# Mutating a nanobody against general stress protein 17M

A phenylalanine on a loop, just beyond the end of a helix, is the most distinctive residue of this site on general stress protein 17M from Bacillales. The surface also offers valines, serines and glutamates.

Target sequence: MAPFIKAYHDDDKIKEAIEILKSNKVDSKEIYVITHDDDRTKRIADNSGANVIGMSEQGVADAVKTSFRKKGDELRNKLESVGFDENQAVQYEAQLDKGVVYLIVTEAYGVDLDAVLA

Starting nanobody: EVQLVESGGGLVQPGGSLRLSCAASGFTGGVIANIGWVRRAPGKGEELVARLNKYLGRTYYADSVKGRFTISADISKNTAYLQMNSLRVEDTAVYYCARMRGPRFSVSDADIWGQGTLVTVSS

Backbone model:
Amino acid sequence: MAPFIKAYHDDDKIKEAIEILKSNKVDSKEIYVITHDDDRTKRIADNSGANVIGMSEQGVADAVKTSFRKKGDELRNKLESVGFDENQAVQYEAQLDKGVVYLIVTEAYGVDLDAVLA
Amino acid sequence: EVQLVESGGGLVQPGGSLRLSCAASGFTGGVIANIGWVRRAPGKGEELVARLNKYLGRTYYADSVKGRFTISADISKNTAYLQMNSLRVEDTAVYYCARMRGPRFSVSDADIWGQGTLVTVSS
């Protein structure tokens, strides 16, 4: 089953969404953000308490990043690591190229995320 | 195209140890950071033995191998490992490495498979 994903275009709006998730008992270890720009992704994660894919092991993040020739390949690999299939990863990566910010929840343990973030 | 090649299988006595390697080749894109080991014993189905998702910092071991097997990866060498200690006859199987997607621990999460390496544990 694919993880929950929701598009945002405003960094403040995604921060508000993350606060709502935490207030509704979504485990913060399951909450991730991703953008095309690594610095933007880190700033949003730092300001909201969400996670960055691959950041918890800095040496791993650097080694993975340098193993890709193209940014799009790196982003698709990260999307697959959280549970998206190849076709989904291509589709979401295309939106990242356009400046979309994604909120991803890997496990909600029965919380209705669509209702909570409506 | 990414290829995974296992090595290190062989014949070993009960109580012995083996280290399996899984080398990734081609444009790997960090494949080894998200790898699992699956085994298939003769006449048996597939069992996910161990999985490592370094992107999320998550590790899994089947109950049958906990405390005896250790999964690891060296991303700079594009190689993952399975250290198998205190081997038992029931560990006899073909061992496959596989790239796995997502945060879960199921054989169905695998999307790129190696060819397998045979491990035989026998007196």

Every structure here, and every judgment that binding rises, falls or holds, is computed rather than measured. Numbering is sequential along each chain and follows no antibody scheme. Each mutant is made from the running best, initially the starting nanobody.

## G29L/K54F

In CDR1, Gly29 makes a backbone hydrogen bond to target Asn77, while CDR2's Lys54 forms a salt bridge with target Glu57 and rests on Val60. Against the running best, G29L/K54F ranks lower for predicted binding. Neither new side chain is placed reliably, and their effects cannot be separated here.

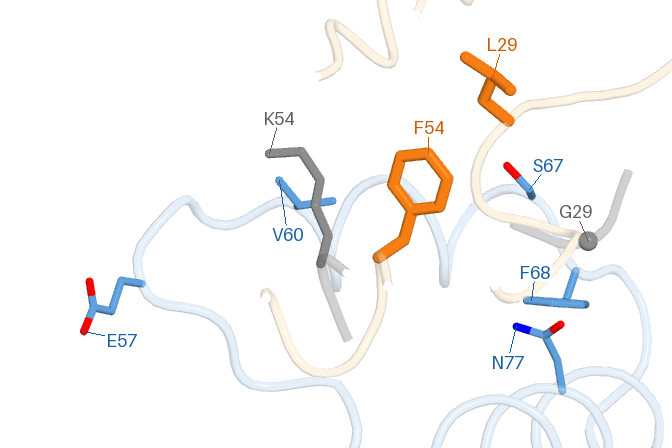
G29L/K54F near target Glu57, Val60 and Asn77, with old side chains gray, new ones orange and target residues blue. Dashes in these pictures mark polar contacts in a single prediction; the description keeps to bonds found in a majority of the models.

## G29H/R99H

Gly29, the partner of target Asn77, now changes alongside CDR3's Arg99, which pairs with target Glu80. The modelled complex appears about as stable as the running best. His29 lies against target Ser67 and hydrogen-bonds to its backbone, binder Leu56 gains contact with target Ile53, and His99 only grazes Glu80. Gains and losses may cancel, and the mutant is not kept.

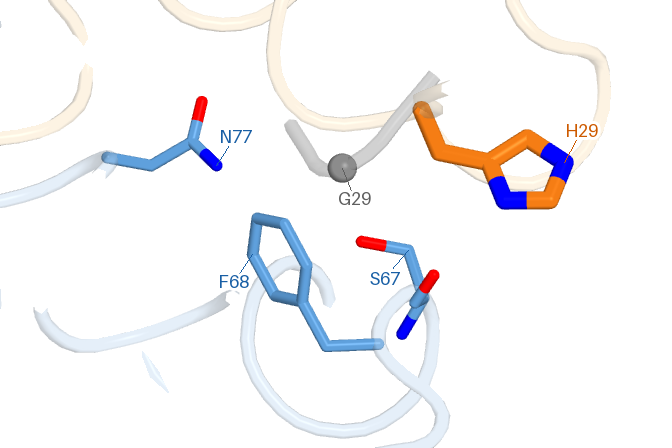
G29H beside target Ser67, Phe68 and Asn77.

## N53Y

Asn53 in CDR2 hydrogen-bonds to the backbone of target Ser81. The predicted effect of N53Y is strongly unfavorable. No dependable pose emerges, but a bulky ring probably cannot reproduce the short amide's bond.

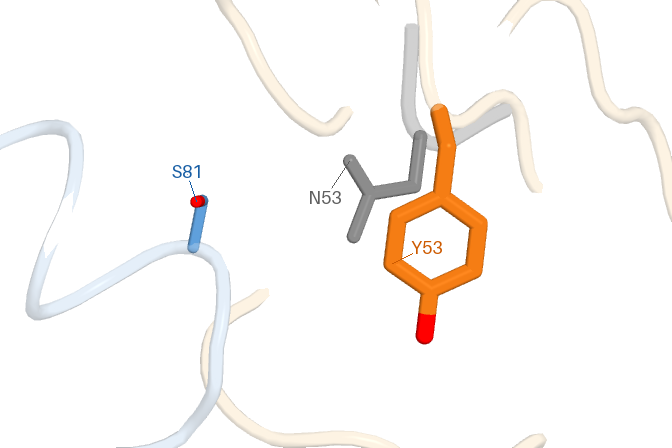
N53Y, laid onto the earlier design's pose, beside target Ser81.

## G102S

Gly102 in CDR3 shares a backbone hydrogen bond with target Glu80. For G102S, we would expect weaker binding than the running best's. The serine's contacts are uncertain; the loop may need a conformation that glycine adopts more easily.

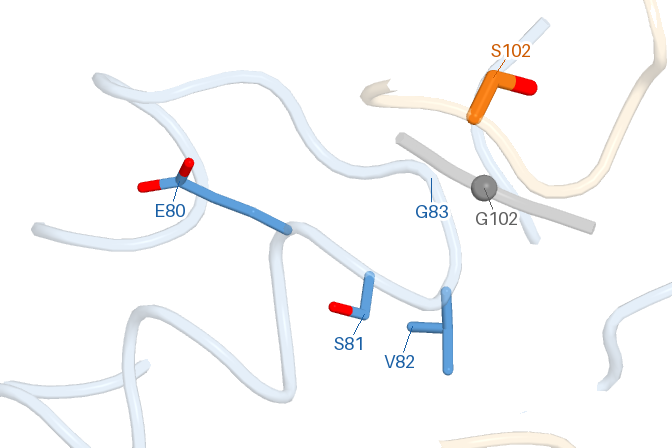
G102S with target Glu80, Ser81, Val82 and Gly83.

## G29L

Here binder Gly29, with its backbone bond to target Asn77, changes alone. The mutant is predicted to engage the target far less tightly than the running best. Its pose is unresolved. Since histidine is tolerated alongside R99H, size alone is an unlikely cause; a branched, nonpolar side chain may suit this polar spot poorly.

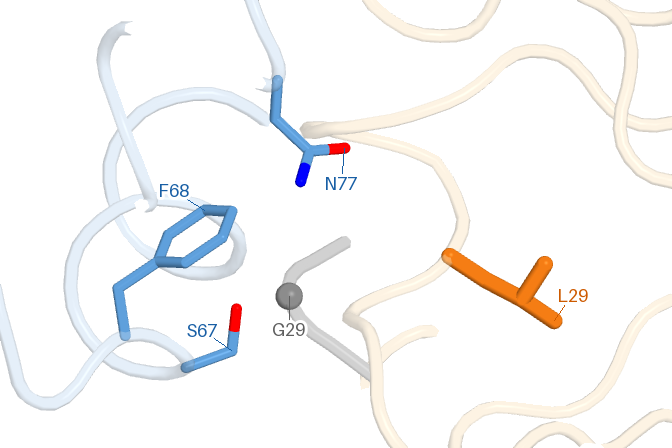
G29L, overlaid on the earlier design's pose, near target Ser67, Phe68 and Asn77.

## R58K/R104G

Arg58 in CDR2 forms a salt bridge with target Glu30, and Arg104 in CDR3 brushes target Met1. Following R58K/R104G, the computed complex is less stable. Neither replacement can be located with confidence. Lysine keeps the charge but may lack arginine's reach and bonding geometry, although R104G could equally be responsible.

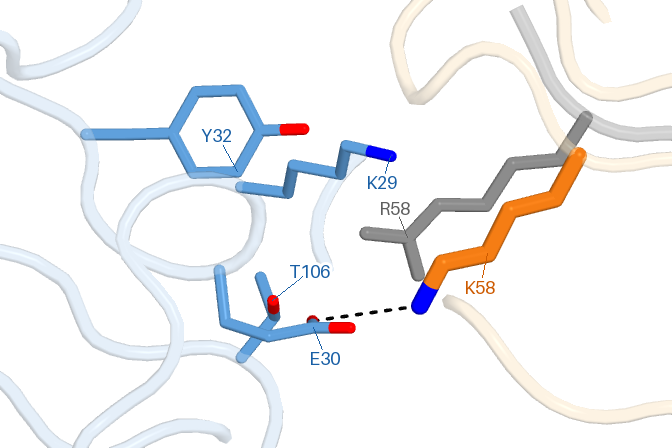
R58K among target Lys29, Glu30, Tyr32 and Thr106.

## Y55T/G102Q

Tyr55 in CDR2 nestles among target Ile53, Val64, Lys78 and Ser81, with a backbone bond to Gly54; binder Gly102 bonds to target Glu80. The mutant ranks far below the running best for predicted binding. Its geometry is uncertain. Threonine probably leaves the ring's space unfilled, and losing the glycine may add to the cost.

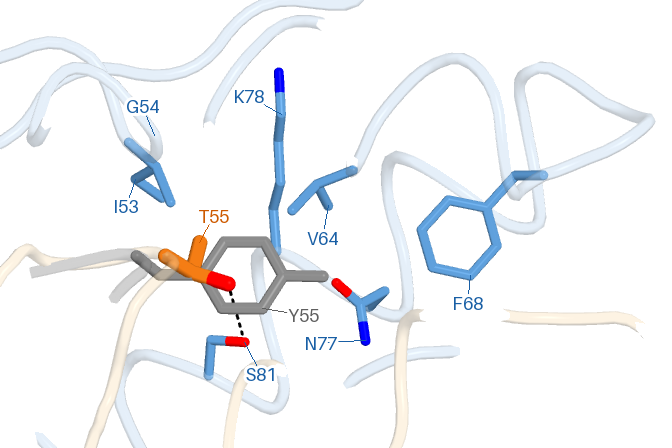
Y55T amid target Ile53, Gly54, Val64, Lys78 and Ser81.

## R104F

Binder Arg104 makes only glancing contact with target Met1. Carrying R104F, the modelled complex appears less stable than the running best. The phenylalanine has no reliable placement, and the contacts do not explain the loss.

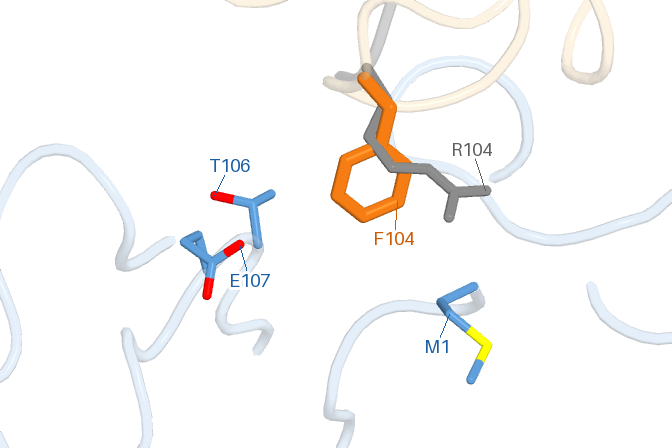
R104F near target Met1, Thr106 and Glu107.

## N53M

Methionine replaces binder Asn53, which bonds to the backbone of target Ser81. The prediction is strongly unfavorable. No pose is established, but the same result with a flexible chain and a ring suggests that the small polar amide itself matters.

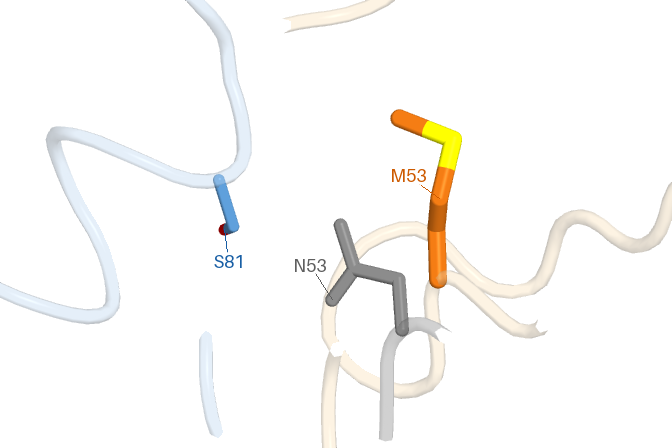
N53M beside target Ser81.

## F27Y/R58Y

Phe27 in CDR1 leans on target Phe68, while binder Arg58 pairs with target Glu30. We would expect F27Y/R58Y to bind far more weakly than the running best. The new contacts are undetermined, but tyrosine cannot form the salt bridge, a plausible source of the loss.

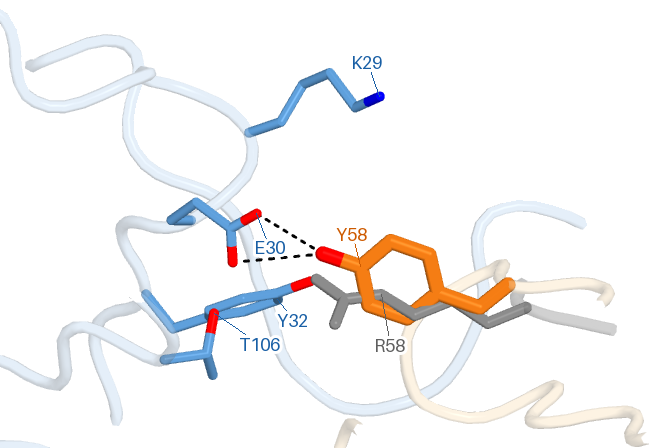
R58Y among target Lys29, Glu30, Tyr32 and Thr106.

## F27Y/G30S

Binder Phe27, against target Phe68, now changes with CDR1's Gly30, which skims target Ser67 and Phe68. The mutant is predicted to engage about as tightly as the running best. Tyr27 meets target Arg69, and Ser30 contacts Phe68 and hydrogen-bonds to target Asn77. Binder Lys54 and Tyr55 also reach target Met55. These contacts bring no net gain and the mutant is set aside, but tolerance of Tyr27 points to R58Y as the earlier liability.

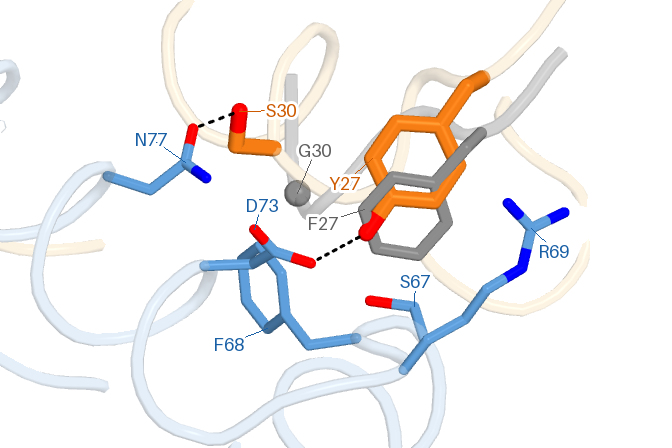
F27Y/G30S near target Ser67, Phe68, Arg69 and Asn77.

## A33L/Y55F

Ala33 in CDR1 scarcely reaches target Val64, while binder Tyr55 sits among target Ile53, Val64, Lys78 and Ser81. Following A33L/Y55F, the computed complex is more stable, and this mutant becomes the running best. Leu33 packs against Val64. Phe55 keeps the tyrosine's contacts, including the backbone bond to target Gly54, and adds target Phe68. Fuller nonpolar packing probably helps, though neither mutation can be credited alone.

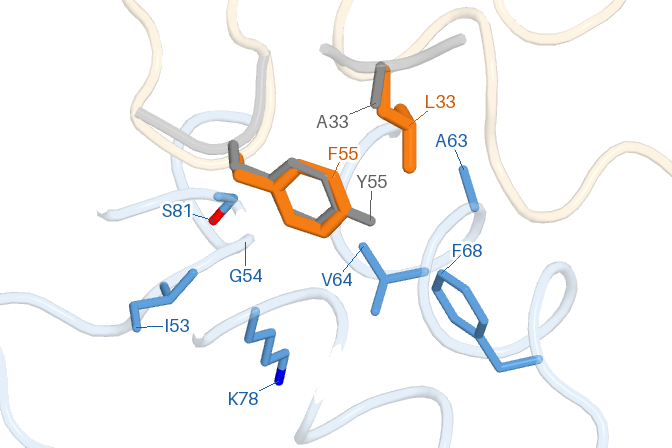
A33L/Y55F with target Ile53, Val64, Phe68, Lys78 and Ser81.

## F27L/L56G

In the running best, Phe27 rests on target Arg69 and CDR2's Leu56 on target Tyr32. Benchmarked against it, F27L/L56G ranks far lower for predicted binding. The pose is unsettled. Glycine would remove the packing against Tyr32 and may loosen CDR2, although F27L could contribute.

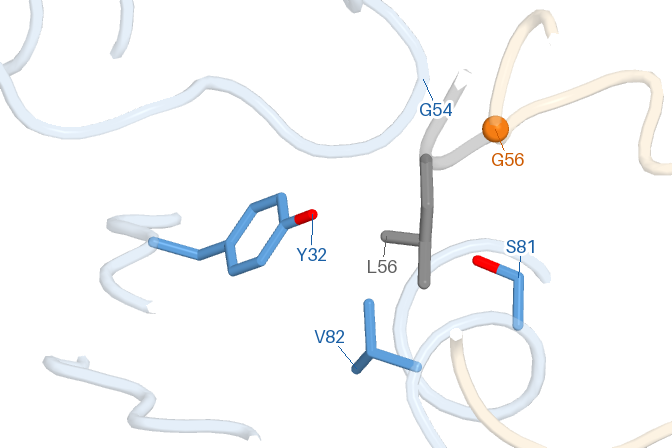
L56G near target Tyr32, Gly54, Ser81 and Val82.

## F27T/K54L

Binder Phe27 contacts target Arg69; binder Lys54 pairs with target Glu57, touches Val60 and makes a backbone bond to Ser56. Carrying F27T/K54L, the modelled complex appears more stable than the running best, and both mutations are carried forward. Thr27 has no lasting target contact, Leu54 only grazes Val60, and binder Leu33 gains target Phe68. The salt bridge seems dispensable, but the contacts do not clearly explain the improvement.

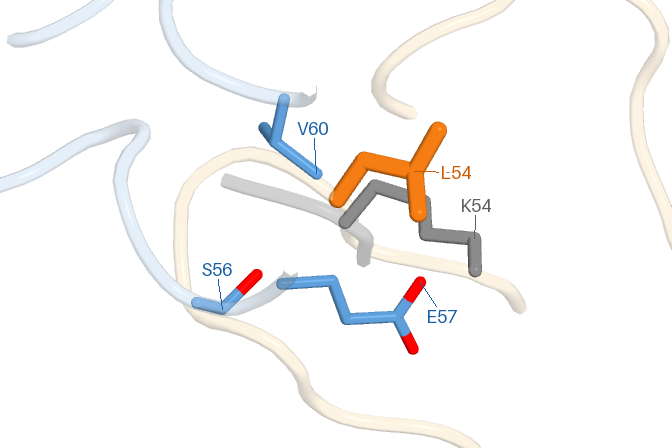
K54L beside target Ser56, Glu57 and Val60.

## P103N

Pro103 in CDR3 lies against target Val82 and Thr106. The predicted effect of P103N is favorable, and the mutation is kept. Asn103 only brushes the target from Glu80 to Gly83. Elsewhere, binder Gly30 gains a backbone bond to target Ser67, and Leu54 and framework Ile75 settle onto target Val60. Binder Phe55 and Leu56 lose contact with target Asn77 and Ile53 respectively, and Gly102 loses its bond to Glu80. Releasing proline's backbone constraint may let the nanobody reseat.

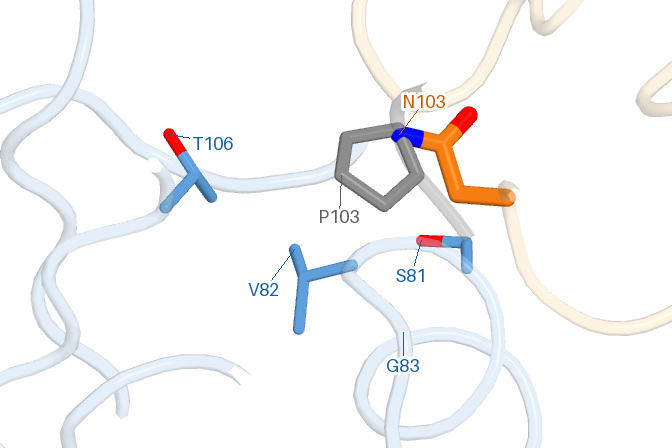
P103N with target Ser81, Val82, Gly83 and Thr106.

## F27T/A33L/K54L/Y55F/P103N

The best design overall combines these five mutations. It ranks far above the start for predicted binding, and its interface is modelled with confidence.

Final sequence: EVQLVESGGGLVQPGGSLRLSCAASGTTGGVILNIGWVRRAPGKGEELVARLNLFLGRTYYADSVKGRFTISADISKNTAYLQMNSLRVEDTAVYYCARMRGNRFSVSDADIWGQGTLVTVSS

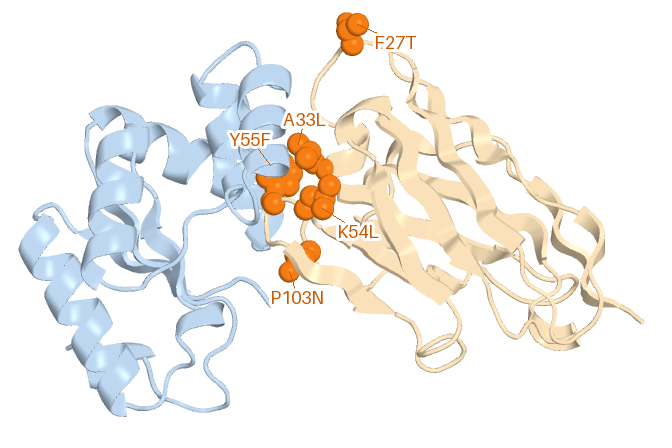
The final complex, with the target pale blue, the binder pale orange and side chains that differ from the start as orange spheres.

The predictions favor an interface built around CDR2. Binder position 55 suits an aromatic ring, with phenylalanine contacting target Ile53, Val64, Phe68, Lys78 and Ser81. Aliphatic side chains support it: Leu33 on target Val64, Leu54 and Ile75 on target Val60, and Leu56 on target Tyr32 and Val82. The favored polar anchors are Asn53, bonded to the backbone of target Ser81, and Arg58, which pairs with target Glu30 and hydrogen-bonds to Tyr32 and the Lys29 backbone. In CDR3, Arg101 pairs with target Glu80, though no mutant tests it, and asparagine is preferred to proline at 103.

The predictions disfavor leucine at binder position 29 and the tested replacements of Asn53, Gly102 and Arg104. On the weaker evidence of paired mutations, they also argue against replacing Arg58 or placing small residues at 55 and 56.